# Refining a minibinder against a fungal SCP2 domain

The target is an SCP2 domain-containing protein from the fungal order Agaricales, and its sequence here may cover just one domain.

Target sequence: MADDLKVAGFKSSELIALLGAAFKSYSPAEKTSQIKKTNGVFEIVIKNPKGPSPAAQEAIWTIDLKKAGKVTKGKAPTGTKADVTITMDDETFMDLASGKLNGQKAFMTGKLKTKGNIMLATKLDGVLKGTKSKL

Starting minibinder, 83 residues: NALSREEQIRLLRERLLRKFAKSFDEYLREVRARAADDDDGEDEIERILREARDDPFFQAYQKLKAAKNDDEFERVYKYLLNQ

Folding the sequences together gives this model.
Amino acid sequence: MADDLKVAGFKSSELIALLGAAFKSYSPAEKTSQIKKTNGVFEIVIKNPKGPSPAAQEAIWTIDLKKAGKVTKGKAPTGTKADVTITMDDETFMDLASGKLNGQKAFMTGKLKTKGNIMLATKLDGVLKGTKSKL
Amino acid sequence: NALSREEQIRLLRERLLRKFAKSFDEYLREVRARAADDDDGEDEIERILREARDDPFFQAYQKLKAAKNDDEFERVYKYLLNQ
Repeated sequence: MADDLKVAGFKSSELIALLGAAFKSYSPAEKTSQIKKTNGVFEIVIKNPKGPSPAAQEAIWTIDLKKAGKVTKGKAPTGTKADVTITMDDETFMDLASGKLNGQKAFMTGKLKTKGNIMLATKLDGVLKGTKSKL
Repeated sequence: NALSREEQIRLLRERLLRKFAKSFDEYLREVRARAADDDDGEDEIERILREARDDPFFQAYQKLKAAKNDDEFERVYKYLLNQ
């Protein structure tokens, strides 16, 4: 299950897999709390320009913290509208997850791009850092 | 061809404020399009505007926009980056 989220060449996929596992371990009350705190569906697009092919240069995950409280590989499924699409490289994702960078700083310095609800970008680093506390 | 520090700050101010404005305009346009198809659409727009008023990301934009000159902009920008 966690390994289904991992993508070779993307260090970020390891953290995304841990996030997915953390969500599966949440009690219903914990999941409801996380959903209420964030209330958003994120499409995360990670670029790796060093990938050997165009398909290896991009990976996409959906983090649903609005209804389902889960992480899936790929774009938001039909019937679920992403509230924000956030695009960044692998290094930037790792910096957000580690706390070295926050979403606001990343946007202001051009390290991430958004489409949709830009205000959710400030919540992403909190979502990622929360994974460490659960593990 | 190298830009001075003052020119770099001026261009950063212009580009960053444009980027913020464009991102919020695009989001608001999508919300209004959704609201046109929904009975509760006007309530959703008002909720989003209230949410934005108190949102730290929008407040950062307003602080940068309110800067009266490039020096004040740079001070606000650096403050926001060091939080």

The site lies near the target's C-terminus. Helical residues Phe107, Met108, Ile118 and Met119 form a hydrophobic surface, bordered by polar Gln104, Lys105 and Thr122 and a loop carrying Gly116 and Asn117. Residues numbered above 100 always belong to the target, and the others belong to the binder unless stated otherwise.

All structures and binding changes here come from computation on predicted interfaces, not from measurement. Each step makes substitutions in the template, the best design so far, and is compared with it.

## Step 1: Positions 19, 57 and 74

Changing lysine 19 to arginine, phenylalanine 57 to methionine and glutamate 74 to tyrosine is predicted to be advantageous. Arg19 keeps lysine's hydrogen bond to the Phe107 backbone and also bonds to that of Leu112, plausibly because its guanidinium group can span neighbouring carbonyls. Flexible Met57 meets Gln104, Phe107, Ile118 and Thr122 as the ring did, while position 74 stays off the interface. No substitution can be credited alone, and all three enter the template.

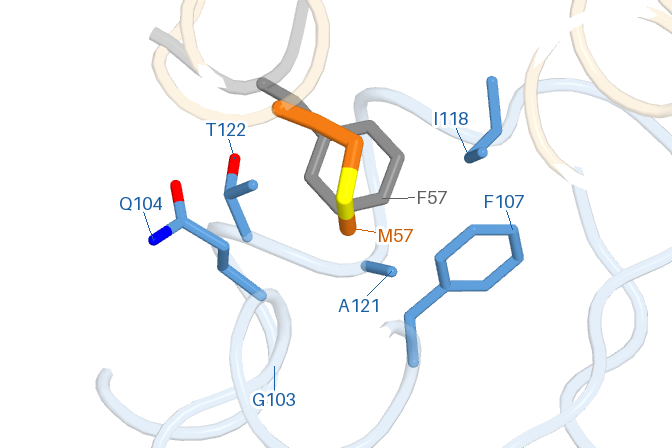
Phenylalanine 57 to methionine near Gln104, Phe107 and Ile118, with the old side chain gray, the new one orange and target residues blue. In every panel, a dashed line is a polar contact in that particular model; the text counts only contacts that most of the models share.

## Step 2: Positions 20, 26 and 80

Phenylalanine 20 to asparagine, glutamate 26 to aspartate and leucine 80 to glutamine are together expected to reduce affinity sharply. Asn20 hydrogen-bonds to Thr114 and Gln80 to Gln104, while position 26 remains out of contact. However, position 20 and Leu81 lose Met108, and Arg19 loses Phe107. The new polar bonds apparently cannot repay the disrupted hydrophobic packing, and the template stands.

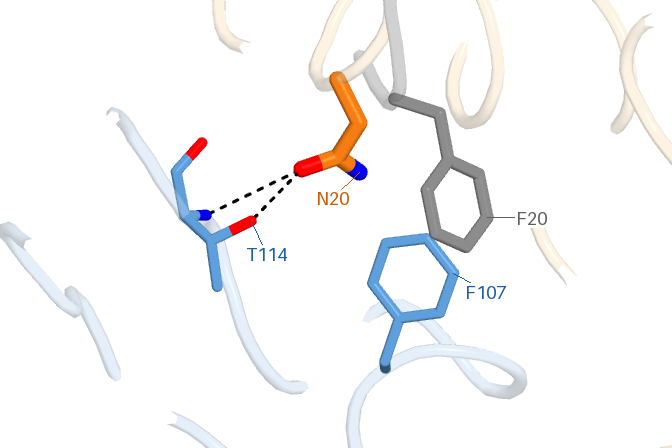
Phenylalanine 20 to asparagine beside Phe107 and Thr114, with the old binder laid onto the new pose.

## Step 3: Positions 23, 79 and 81

This step changes serine 23 to alanine, tyrosine 79 to glutamate and leucine 81 to methionine, and is expected to enhance affinity. Met81, in helix 4, preserves leucine's backbone hydrogen bond to Lys105 and its contacts with Lys105, Met108 and Thr109. Ala23 stays against Phe107, though here it loses Ile118, and position 79 does not engage the target. The contacts leave the gain unexplained, although shedding a hydroxyl beside a nonpolar surface may help. All three are carried forward.

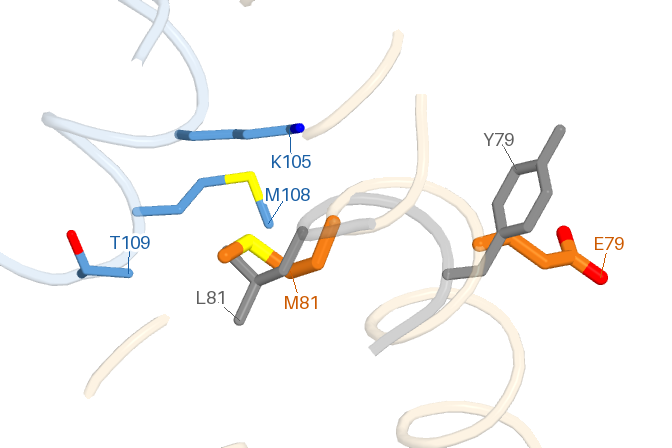
Leucine 81 to methionine and tyrosine 79 to glutamate, shown with Lys105, Met108 and Thr109.

## Step 4: Positions 16, 57 and 80

Leucine 16 to tyrosine, methionine 57 to histidine and leucine 80 to phenylalanine are predicted to be damaging as a set. Tyr16 adds contact with Phe107 and Phe80 keeps Met108, but His57 loses Gln104. Nearby, Arg19 trades its Leu112 bond for one to the Met108 backbone, and Phe20 leaves Met108. The new rings may crowd their neighbours, and none is kept.

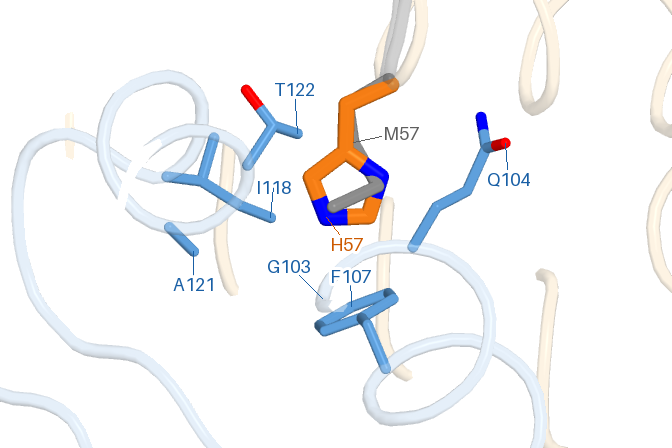
Methionine 57 to histidine among Gln104, Phe107, Ile118 and Thr122.

## Step 5: Positions 18 and 52

Pairing arginine 18 to lysine with alanine 52 to methionine is predicted to be advantageous. Position 18 has no lasting contact in either form. Position 52, in helix 2, touches Met119 before and after, but the longer side chain probably covers more of that nonpolar residue. Both substitutions join the template.

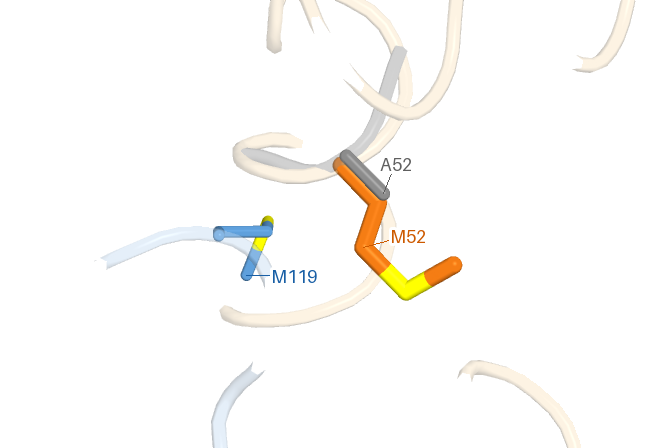
Alanine 52 to methionine next to Met119.

## Step 6: Positions 4 and 39

Serine 4 to threonine and aspartate 39 to glycine are predicted to be tolerated, with no clear change. Both lie in loops away from the target. Ala23 loses a contact with Ile118 that comes and goes between models, and the template is unchanged.

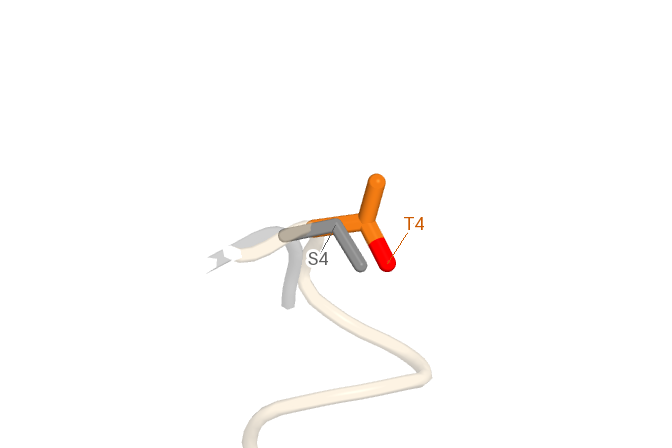
Serine 4 to threonine, with no target residue near enough to draw.

## Step 7: Positions 23, 34 and 52

Converting alanine 23 to tryptophan, arginine 34 to tyrosine and methionine 52 to valine is expected to reduce affinity greatly. Trp23 extends to Thr114 while Met57 loses Ile118, suggesting that the bulky indole disturbs a close fit. The shorter Val52 still meets Met119. Tyr34 removes a positive charge near the target's Lys81, but any benefit is outweighed, and the set is dropped.

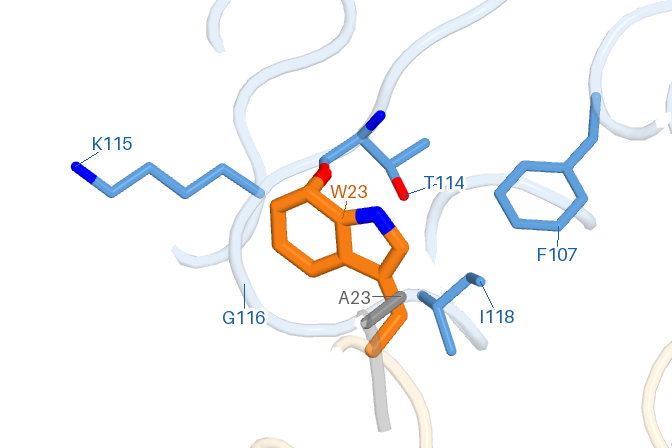
Alanine 23 to tryptophan near Phe107, Thr114 and Ile118.

## Step 8: Positions 27, 30 and 52

The combination of tyrosine 27 to histidine, glutamate 30 to leucine and methionine 52 to tyrosine is predicted to be roughly neutral. His27 gives up the hydrogen bond to Asn117 yet still lies against Gly116 and Asn117, so the ring may matter more than the bond. Position 30 remains marginal, and Tyr52 maintains contact with Met119. The template stays as it is.

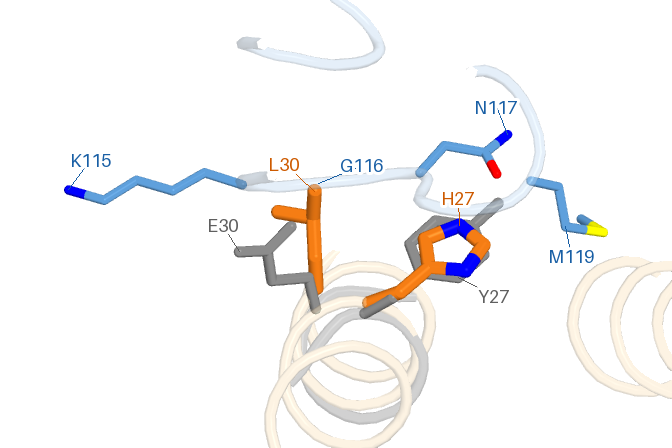
Tyrosine 27 to histidine and glutamate 30 to leucine, with Lys115, Gly116, Asn117 and Met119.

## Step 9: Positions 55 and 83

Aspartate 55 to valine, made alongside glutamine 83 to tyrosine, is predicted to be severely damaging. Val55 still touches Met119, but Tyr83 loses glutamine's glancing contacts with Asn102, Gln104 and Lys105. Elsewhere, Tyr27 loses its bond to Asn117 and Glu51 leaves Met119. Aspartate may help shape the loop before helix 3, though its role is not isolated. Neither substitution is retained.

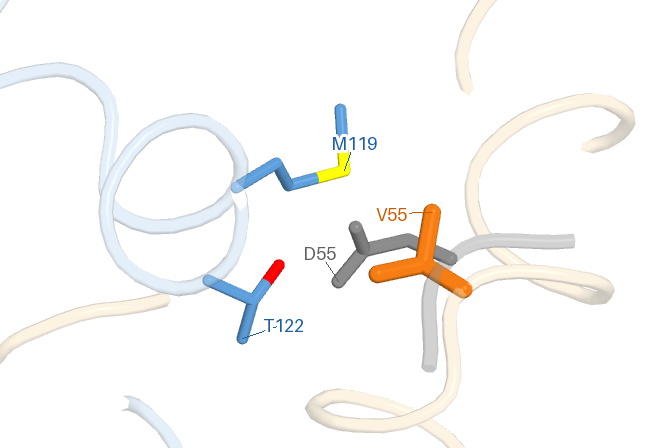
Aspartate 55 to valine beside Met119 and Thr122.

## Step 10: Positions 16 and 83

Changing leucine 16 to tryptophan and glutamine 83 to alanine is expected to reduce affinity markedly. Despite its size, Trp16 only grazes Met108, where leucine rested, so it probably fits poorly. Ala83 loses the faint terminal contacts, Arg19 no longer lies against Phe107, and Glu51 again leaves Met119. The template holds.

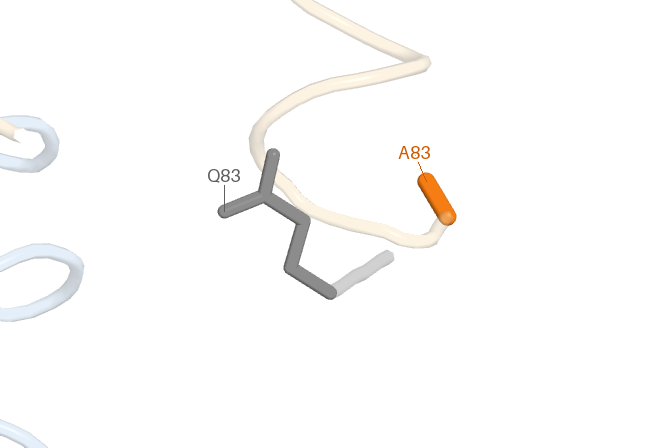
Glutamine 83 to alanine, with the old binder laid onto the new pose and no target residue close enough to draw.

## Step 11: Positions 4 and 49

Serine 4 to threonine returns with leucine 49 to lysine, and the pair is predicted to be tolerated without clear gain. Neither position engages the target, and only the variable contact between Ala23 and Ile118 disappears. The pair is not adopted.

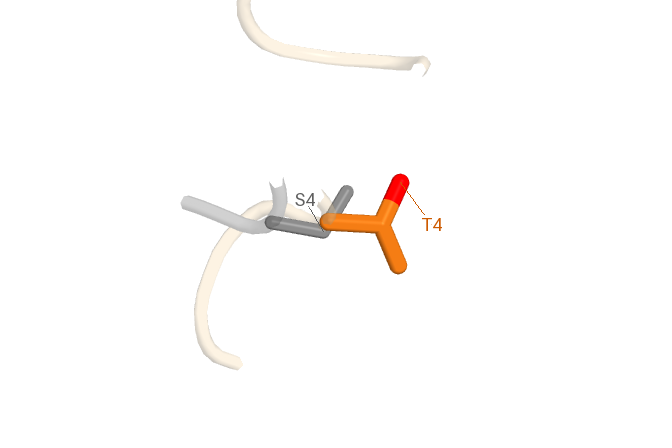
Serine 4 to threonine, too far from the target for any of its residues to appear.

## Step 12: Positions 19, 27 and 34

Together, arginine 19 to alanine, tyrosine 27 to alanine and arginine 34 to methionine are expected to reduce affinity. Ala19 cannot bond to the backbones of Phe107 and Leu112, and Ala27 scarcely reaches Gly116 and Asn117. These losses seem to outweigh a new bond from Glu26 to the Gly116 backbone and the removal of charge near the target's Lys81. The template is kept.

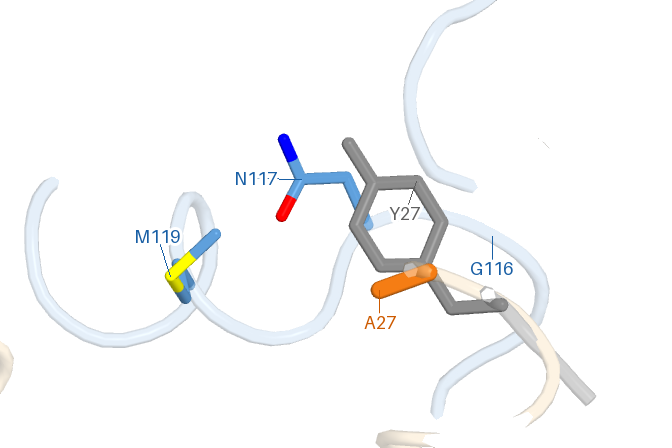
Tyrosine 27 to alanine opposite Gly116, Asn117 and Met119.

## Step 13: Positions 16, 57 and 77

Leucine 16 to tryptophan, methionine 57 to arginine and tyrosine 77 to isoleucine are predicted to be highly damaging. The binder cannot be placed reliably, so its new contacts are unknown. In the template, Leu16 and Tyr77 meet Met108, and Met57 lies against Phe107 and Ile118. Reshaping the first patch while putting a charge into the second may spoil both, and the variant is discarded.

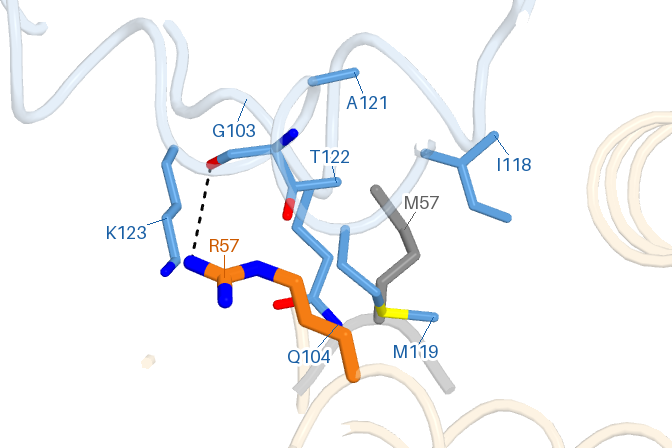
Methionine 57 to arginine, drawn with Gln104, Ile118, Met119 and Thr122.

## Step 14: Positions 24 and 27

Substituting phenylalanine 24 to histidine and tyrosine 27 to leucine is expected to reduce affinity. The more polar His24 loses Ile118. Leu27 shifts from Gly116 toward Met119, touching Asn117 without a hydrogen bond. Glu30 gains a salt bridge to the target's Lys81, while Arg34 now sits near another positive charge, the target's Lys66. Lost aromatic packing probably dominates, and nothing is carried forward.

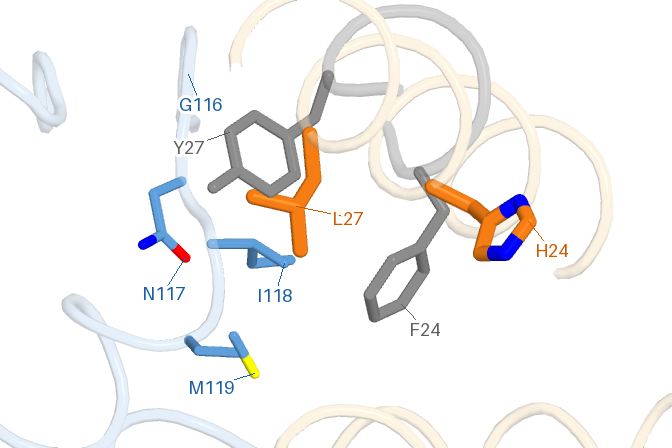
Tyrosine 27 to leucine and phenylalanine 24 to histidine, beside target residues Gly116 through Met119.

## Step 15: Positions 16, 20 and 34

This step takes leucine 16 to serine, phenylalanine 20 to tyrosine and arginine 34 to leucine, and is predicted to be damaging. Small, polar Ser16 hardly reaches Met108. Tyr20 retains Phe107 and Met108 but brings a hydroxyl to their nonpolar surface. Either could explain the result, which uncharged Leu34 near the target's Lys81 does not rescue. The template remains.

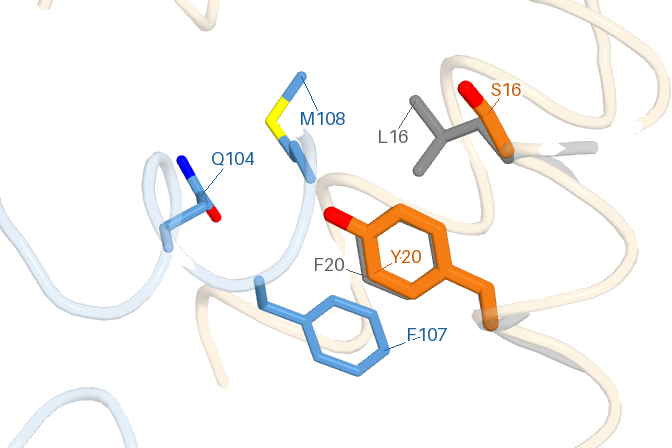
Phenylalanine 20 to tyrosine and leucine 16 to serine, with Gln104, Phe107 and Met108.

## Step 16: Positions 27, 55 and 60

Tyrosine 27 to glutamine, aspartate 55 to tyrosine and alanine 60 to valine are expected to reduce affinity steeply. Gln27 and Tyr55 hydrogen-bond to the Ile118 backbone, Tyr55 also bonds to Thr122, and Val60 reaches Met108. Yet position 27 loses Gly116 and its bond to Asn117, and Met57 loses Thr122. The added contacts may displace better ones, and the set is rejected.

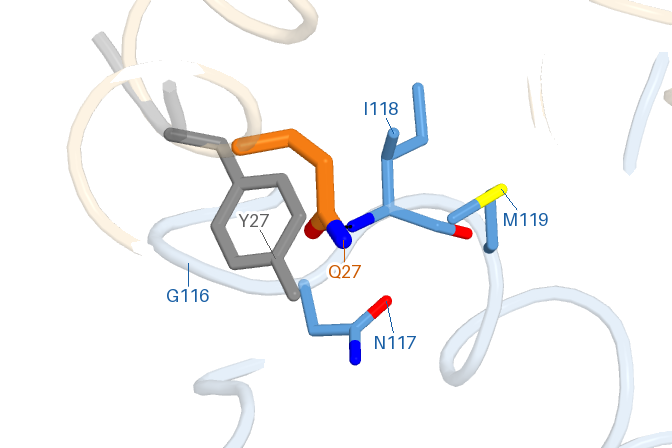
Tyrosine 27 to glutamine near Gly116, Asn117, Ile118 and Met119.

## What this target wants from a binder

The best design is the template from step 5, carrying Lys18, Arg19, Ala23, Met52, Met57, Tyr74, Glu79 and Met81. Its interface is confidently modelled, and its substitutions together are expected to enhance affinity greatly over the start.

Final sequence: NALSREEQIRLLRERLLKRFAKAFDEYLREVRARAADDDDGEDEIERILREMRDDPMFQAYQKLKAAKNDDEFYRVYKELMNQ

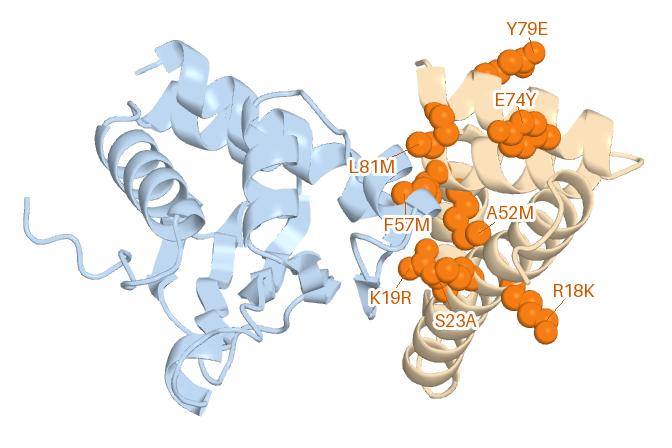
The final complex, with the target pale blue, the binder pale orange and side chains that differ from the start as orange spheres.

The predictions favor closely fitted hydrophobic side chains: Leu16, Phe20, Tyr77, Leu80 and Met81 around Met108, with Phe20, small Ala23, Phe24 and Met57 over the surface formed by Phe107 and Ile118. At the rim, they favor arginine at 19 to bond with the target backbone, a flat ring at 27 against Gly116 and Asn117, and a sizeable residue such as methionine or tyrosine at 52 beside Met119.

Because substitutions come in groups, the lesson at each position is an inference. The predictions argue against large rings at 16 or 23, polar or charged replacements in the hydrophobic centre, and replacing Asp55 or Gln83. Removing the charge of Arg34 never rescues a design, and extra hydrogen bonds do not appear to compensate for disturbed packing on Phe107, Met108 and Ile118.